Editing a nanobody against a CENP-V/GFA domain-containing protein

The target, a CENP-V/GFA domain-containing protein from Actinomycetota: MNNGKTSNQTVNSQVTGSCACGNIRFRIKGELRDVVNCHCDPCRHWTGHFMAGTSTQIENFFFESDSTLTWWNRTEEVKYGFCSNCGSSLFWEDRGRDKTRAITAGALDPPTGLKTVLNIFSNSVSDYHQLDERIDATSDDLPADQKADRSA

The starting binder, a 121-residue nanobody: QVQLVESGGGSVQAGGSLRLSCAASGVTGFIVNMGWFRQAPGKQREFVAAIDNIWFDTYYADSVKGRFTITRDNAKNTMYLQMDSLKPEDTAVYYCNAVRHIRGSEEEHYWGQGTQVTVSS

Predicted starting complex, target first:
Amino acid sequence: MNNGKTSNQTVNSQVTGSCACGNIRFRIKGELRDVVNCHCDPCRHWTGHFMAGTSTQIENFFFESDSTLTWWNRTEEVKYGFCSNCGSSLFWEDRGRDKTRAITAGALDPPTGLKTVLNIFSNSVSDYHQLDERIDATSDDLPADQKADRSA
Amino acid sequence: QVQLVESGGGSVQAGGSLRLSCAASGVTGFIVNMGWFRQAPGKQREFVAAIDNIWFDTYYADSVKGRFTITRDNAKNTMYLQMDSLKPEDTAVYYCNAVRHIRGSEEEHYWGQGTQVTVSS
Repeated sequence: MNNGKTSNQTVNSQVTGSCACGNIRFRIKGELRDVVNCHCDPCRHWTGHFMAGTSTQIENFFFESDSTLTWWNRTEEVKYGFCSNCGSSLFWEDRGRDKTRAITAGALDPPTGLKTVLNIFSNSVSDYHQLDERIDATSDDLPADQKADRSA
Repeated sequence: QVQLVESGGGSVQAGGSLRLSCAASGVTGFIVNMGWFRQAPGKQREFVAAIDNIWFDTYYADSVKGRFTITRDNAKNTMYLQMDSLKPEDTAVYYCNAVRHIRGSEEEHYWGQGTQVTVSS
């Protein structure tokens, strides 16, 4: 048994993930944003609770297999990715955000090194669900003072 | 306590460039947004640019779009504003801003001390 102590706290630069059946597998070689929980109505209905999401730059994301990956276009801009064999909710994509990929945190193989940092759309949380008060929350997804100026 | 320290201000002739930096320290929660505001003498403080930490989108005031570029270096917890094609009307004190949302959807804003940018014709 190696009792050696490592000083490198970032040795998990690669996180893996999959759908429940394993037909979709992927690897992230780079930074993952800490987890943001989305409670909006579409995410609640799609996941059955809320979408615990992380995100990475697309150039850091690699499929190892994706044969059952299926996309549902919820709108012209937004689509959800899932496994057609097992139904696992895996990805969210916005056509205007083609440089990143949002991933359901539950699809990641632990240890992830991530923590939950924010609840968004908190006014849409269902009545059976009580949020952890120690986690920051917002009723919308952006600060109010920049919503009208979003143009990037 | 969150503290924001700006640097990179100074004097430049019209058409020139400057790069502002904002270093954040003492962060105890999730900063959803960081950005730059500016205030010219006798005017109200106005929005310049911002970058969010949820989707990494960037936002620009119309007066600076195409000339200014906001970026962030997460490893250094530092935000940058590259200012190109500067005009005399860009003369102002530039303030770094960071926003945290707390329980109940209240915004907490943190501000730097400001850095002077002067553009002469």

The site spanned target strands and loops and a short helix carrying Q146 and R150. The binder's CDR1 lay against target V117 and L118, CDR2 reached target R33, W92, R97 and L142, and CDR3 ran along the target loop from E133 to P143. Numbering is sequential along each chain, not by an antibody scheme. All structures and binding changes here were computational predictions, not observations.

Candidate 1 was N33G/R103K. Binder N33 had only grazed target P143 and Q146, while R103 formed a salt bridge with target E133. As far as predicted binding went, the pair was neutral. G33 brushed Q146 and K103 found no lasting partner, suggesting that the E133 bridge was dispensable. The starting design remained the current lead.

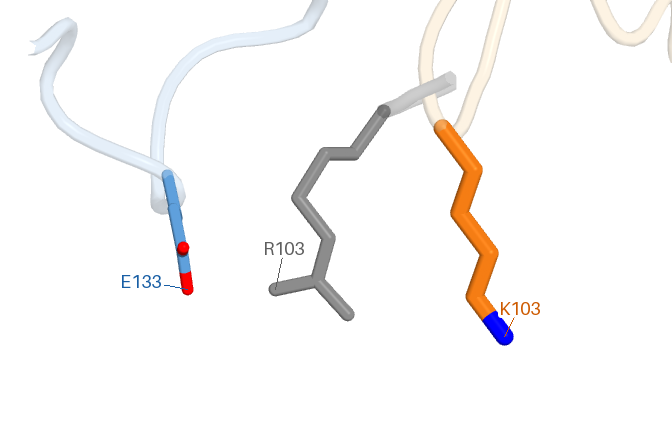
R103K beside target E133, with the old side chain gray, the new one orange and target residues blue. These views use one predicted model apiece and draw its polar contacts as dashes; the discussion ignores those that don't recur across predictions.

Candidate 2 was W55Y, in CDR2, where the tryptophan had rested against target W92, R97, D141 and L142. The predicted effect on binding was favorable. Y55 kept all those neighbors and added a hydrogen bond to D141. Tyrosine probably suited this partly greasy, partly charged spot by offering both a ring and a hydroxyl. This became the current lead.

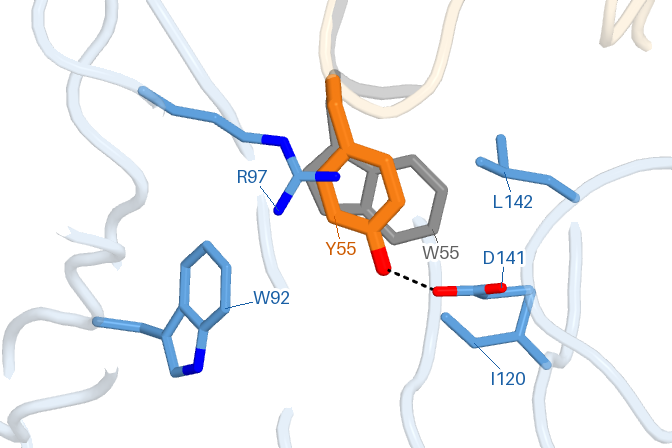
W55Y among target W92, R97, I120, D141 and L142.

Candidate 3 was N33F, in CDR1. In the current lead, N33 touched target P143 and Q146 and hydrogen-bonded to R150. The computed verdict was an equivalent binder. F33 added contact with L142 but gave up the hydrogen bond, and binder S105 loosened its hold on target T138 and S139. Gains and losses may have cancelled, and the edit was set aside.

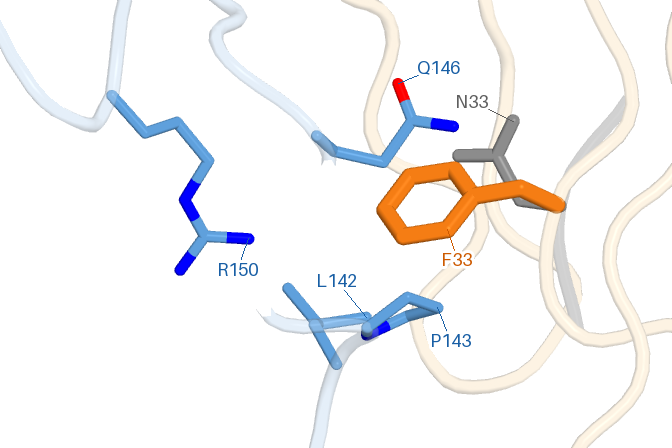
N33F near target L142, P143, Q146 and R150.

Candidate 4 was F30L/S105Y. Binder F30 had covered target V36, V117 and L118, while S105 touched T138 and hydrogen-bonded to the backbone and side chain of S139. Together the edits compromised predicted affinity. L30 no longer reached V36, and Y105 lay against S122, A137 and T138 without the S139 bonds. Either reduced hydrophobic cover or the lost bonds could have been responsible, and neither edit was kept.

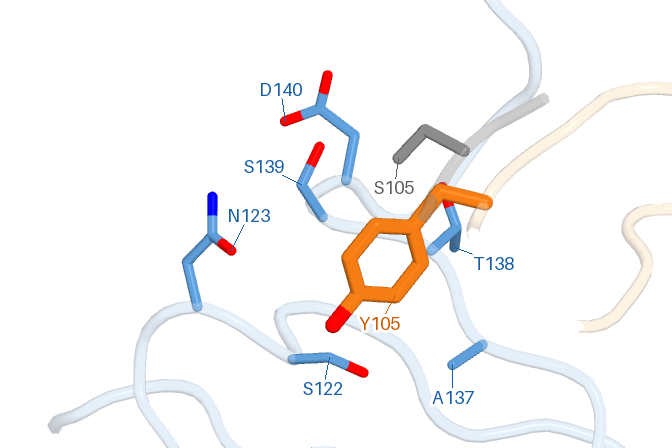
S105Y near target S122, A137, T138 and S139.

Candidate 5 was R103N, in CDR3, where the arginine now merely skimmed target A137. Modelled with the target, the variant seemed no different as a binder. N103 was just as peripheral, again suggesting that this side chain contributed little. The current lead stood.

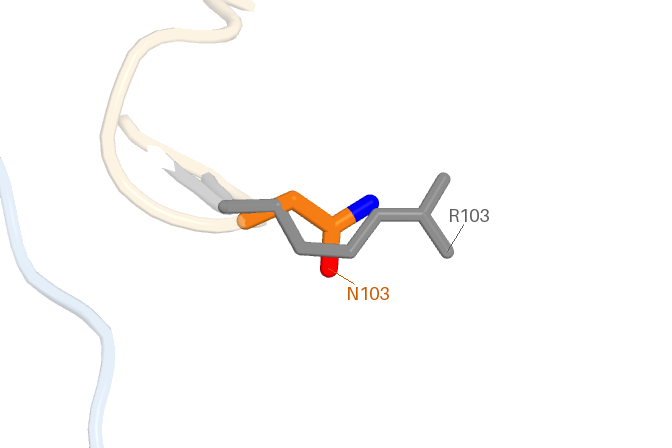
R103N, with no target residue close enough to be drawn.

Candidate 6 was D52V, replacing a CDR2 aspartate that sat against target L142. The complex was predicted to be far less stable, and the model could not place the binder reliably. Valine might have looked a natural partner for leucine, so the contact did not explain the result. Perhaps the aspartate supported the shape of CDR2; it was retained.

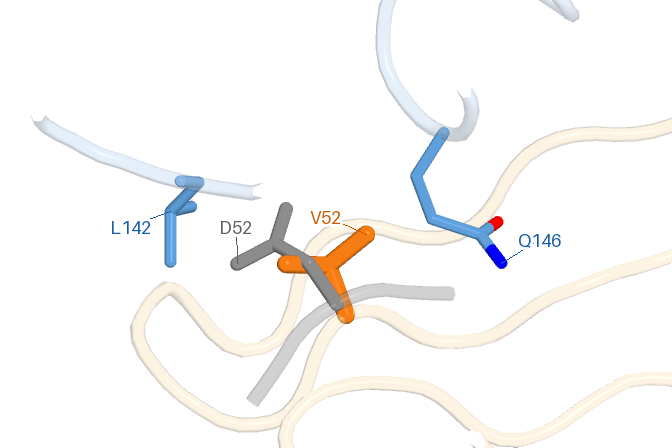
D52V near target L142 and Q146.

Candidate 7 was F56G/S105G. Binder F56 had leaned on target R33, and S105 held T138 and S139. For predicted binding, the pair was detrimental. G56 made no steady contact, G105 only brushed A137, and the binder shifted on the target. Removing both side chains probably cost grip and loosened the loops, though their shares could not be separated. Both edits were dropped.

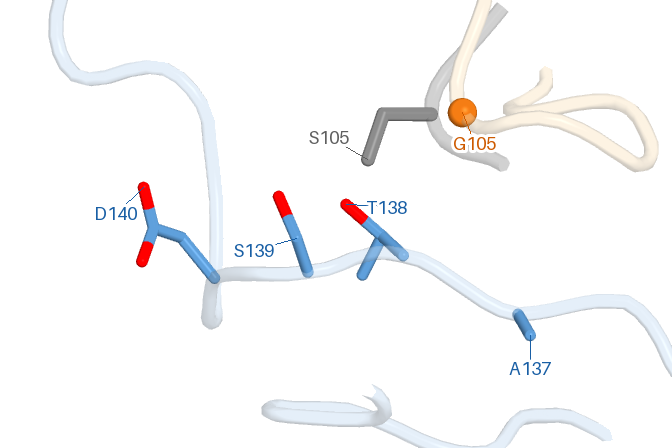
S105G near target A137, T138, S139 and D140.

Candidate 8 was Y55Q. The tyrosine had nestled among target W92, R97, D141 and L142, hydrogen-bonding to D141. The computed effect was strongly unfavorable, and no trustworthy binding arrangement emerged. Glutamine could in principle still donate a hydrogen bond, so the likelier deficit was the broad aromatic face that tryptophan and tyrosine shared. Y55 stayed.

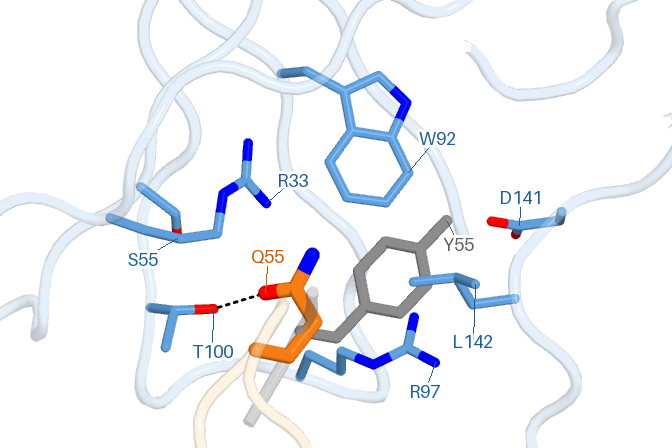
Y55Q with nearby target residues, including W92, R97, D141 and L142.

Candidate 9 was N33F/F56W/H101S. Binder N33 had engaged target P143, Q146 and R150, F56 had touched R33, and H101 had rested on T138 and P143. The predicted verdict was an improved binder. F33 lay against L142, P143, Q146 and R150, W56 spread over target E31, R33, S55, T56 and Q57, and S101 hydrogen-bonded to the A137 backbone. Binder framework residues R72 and N74 also engaged target E31. Since N33F alone had been neutral, the gain probably needed the wider ring at 56, the serine at 101, or the combination. All three entered the current lead.

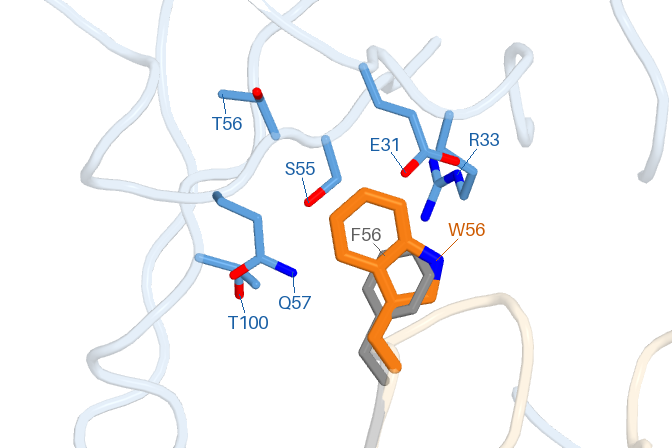
F56W against target E31, R33, S55, T56 and Q57.

Candidate 10 was Y55H/S101G. Binder Y55 had occupied its niche by target W92, R97, D141 and L142, while S101 bonded to the A137 backbone and touched T138. Predicted affinity was severely compromised. H55 kept W92, R97 and the D141 hydrogen bond but lost close packing with D141 and L142. G101 lost its bond to A137, as did binder G104. A smaller ring, a slacker CDR3 or both may have been the cause, and neither edit was carried forward.

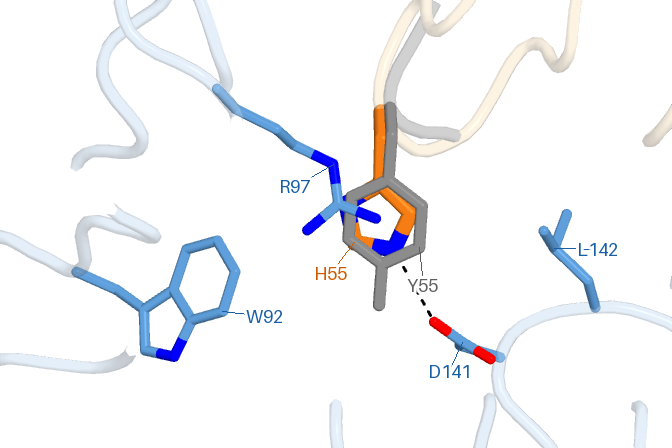
Y55H among target W92, R97, D141 and L142.

Candidate 11 was N53G, at a CDR2 position that scarcely met target R33. In the modelled complex, the variant seemed to bind about as well as the current lead. G53 remained marginal, so the asparagine had probably offered little. Binder F33 picked up target K147, but the current lead was unchanged.

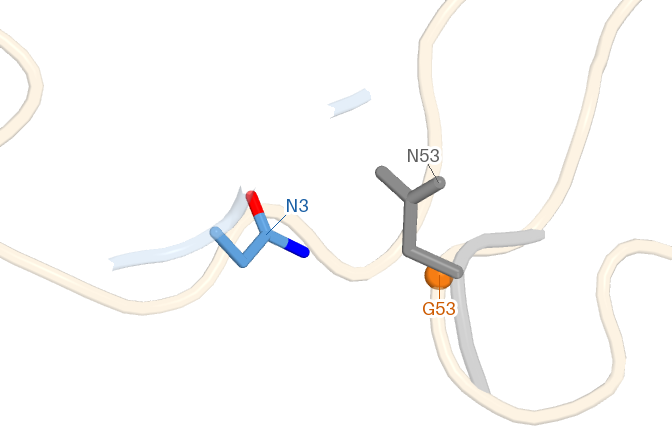
N53G, with target N3 drawn nearby.

Candidate 12 was W56H/R100Y/G104K. Binder W56 had covered the target patch around E31 and R33, R100 formed a salt bridge with D136, and G104 made backbone hydrogen bonds with A137 and S139. The computed complex was much less stable. H56 retained only R33, Y100 hardly reached D136, and K104 had no consistent contact. Binder R72 also lost its bridge to target E31, and I102 its backbone bond to A137. With several likely anchors disturbed at once, no single edit could be blamed, and all were discarded.

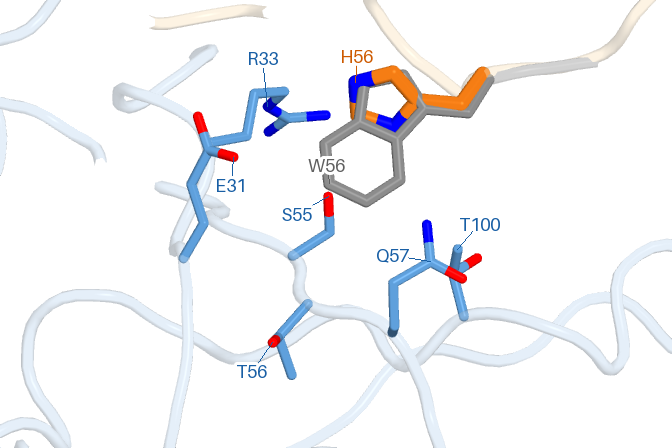
W56H near target E31, R33, S55, T56 and Q57.

Candidate 13 was N53G/E107I. Binder N53 had grazed target R33, while E107, in CDR3, touched P143 and hydrogen-bonded to Q146. As far as predicted binding went, the pair was beneficial. G53 stayed peripheral, and I107 rested against both P143 and Q146. Because N53G alone had been neutral, E107I was the likely contributor, at least alongside G53. Isoleucine plausibly suited the proline's nonpolar ring and removed a negative charge near target D145. Both edits joined the current lead.

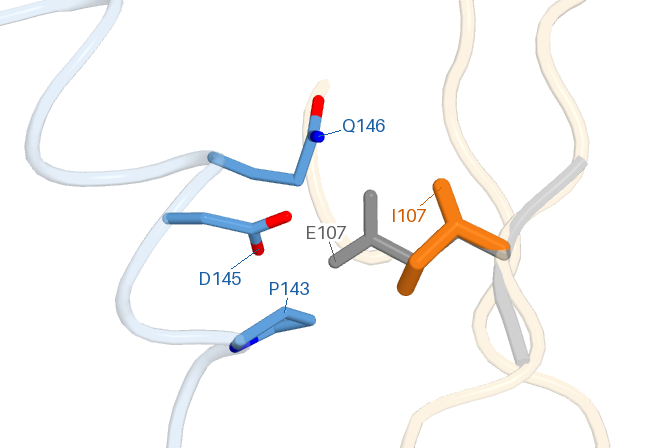
E107I beside target P143, D145 and Q146.

Candidate 14 was I54L/Y59W/S101N. Binder I54 had touched target L118 and L142, with a backbone hydrogen bond to R33; Y59 lay against K147, and S101 bonded to the A137 backbone. The predicted effect was unfavorable. L54 kept R33 and L142 but traded L118 for V36, I120 and D141, while W59 added R150. N101 touched T138 and P143, but both it and binder G104 lacked the bonds to A137. The added contacts apparently did not repay the lost ones, and the current lead stood.

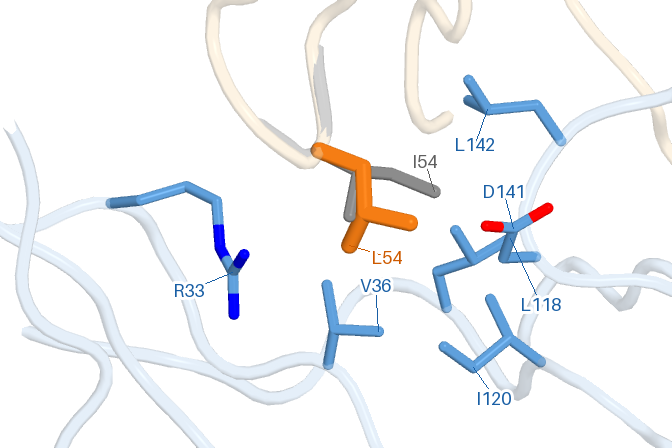
I54L among target R33, V36, L118, I120, D141 and L142.

Candidate 15 was R100G/I107T. Binder R100 had formed the salt bridge with target D136, and I107 had covered P143 and Q146. The computed verdict was a badly impaired binder. G100 lost steady contact, T107 kept only P143, and binder S101 and I102 lost their hydrogen bonds to target A137. Losing the bridge may have unseated CDR3, although I107T could have contributed. Neither edit was kept.

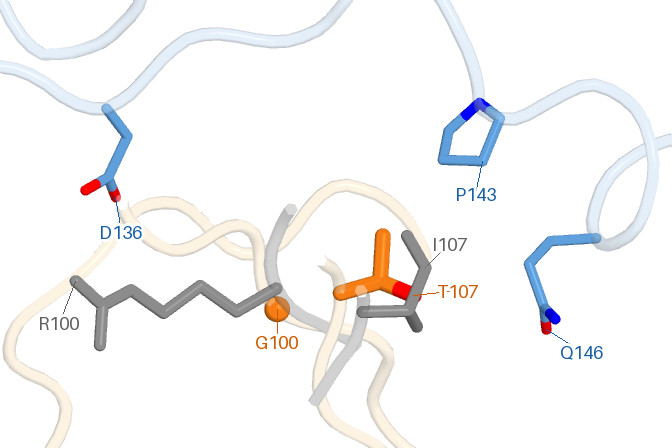
I107T and R100G near target D136, P143 and Q146.

The best design was candidate 13, N33F/N53G/W55Y/F56W/H101S/E107I relative to the start. It was predicted to bind far better than the starting design, with a confidently modelled interface.

Its sequence: QVQLVESGGGSVQAGGSLRLSCAASGVTGFIVFMGWFRQAPGKQREFVAAIDGIYWDTYYADSVKGRFTITRDNAKNTMYLQMDSLKPEDTAVYYCNAVRSIRGSEIEHYWGQGTQVTVSS

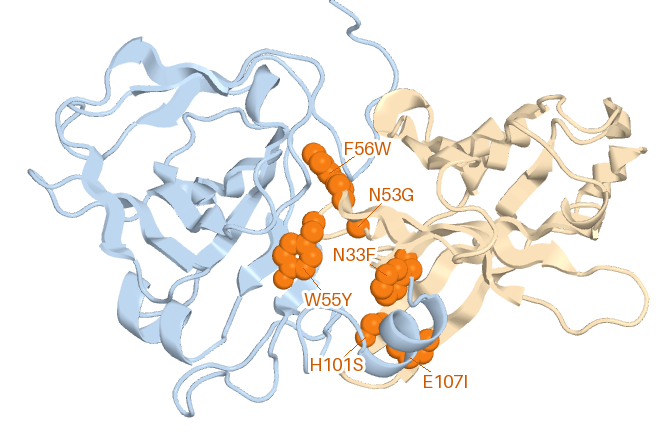
The whole final complex, with the target pale blue, the binder pale orange and side chains that differ from the start as orange spheres.

For this target, the predictions favored aromatic cover from CDR2 and a CDR3 fastened along the target's D136–S139 loop. The clearest preferences were tyrosine at binder position 55, facing target W92, R97, D141 and L142, and retention of binder D52. Evidence from combined edits also favored tryptophan at 56 over target E31 and R33, arginine at 100 opposite D136, and a nonpolar side chain at 107 against P143. Serine at 101 and glycine at 104 accompanied the hydrogen bonds to the target A137 backbone, while binder F30, F33 and I54 covered the hydrophobic surface around target L118 and L142.

Binder positions 33, 53 and 103 tolerated the changes tried. The predictions argued against valine at 52 and glutamine at 55 and, less directly, against shrinking the rings at 55 and 56, replacing S105, or giving up the D136 salt bridge and the hydrogen bonds to A137.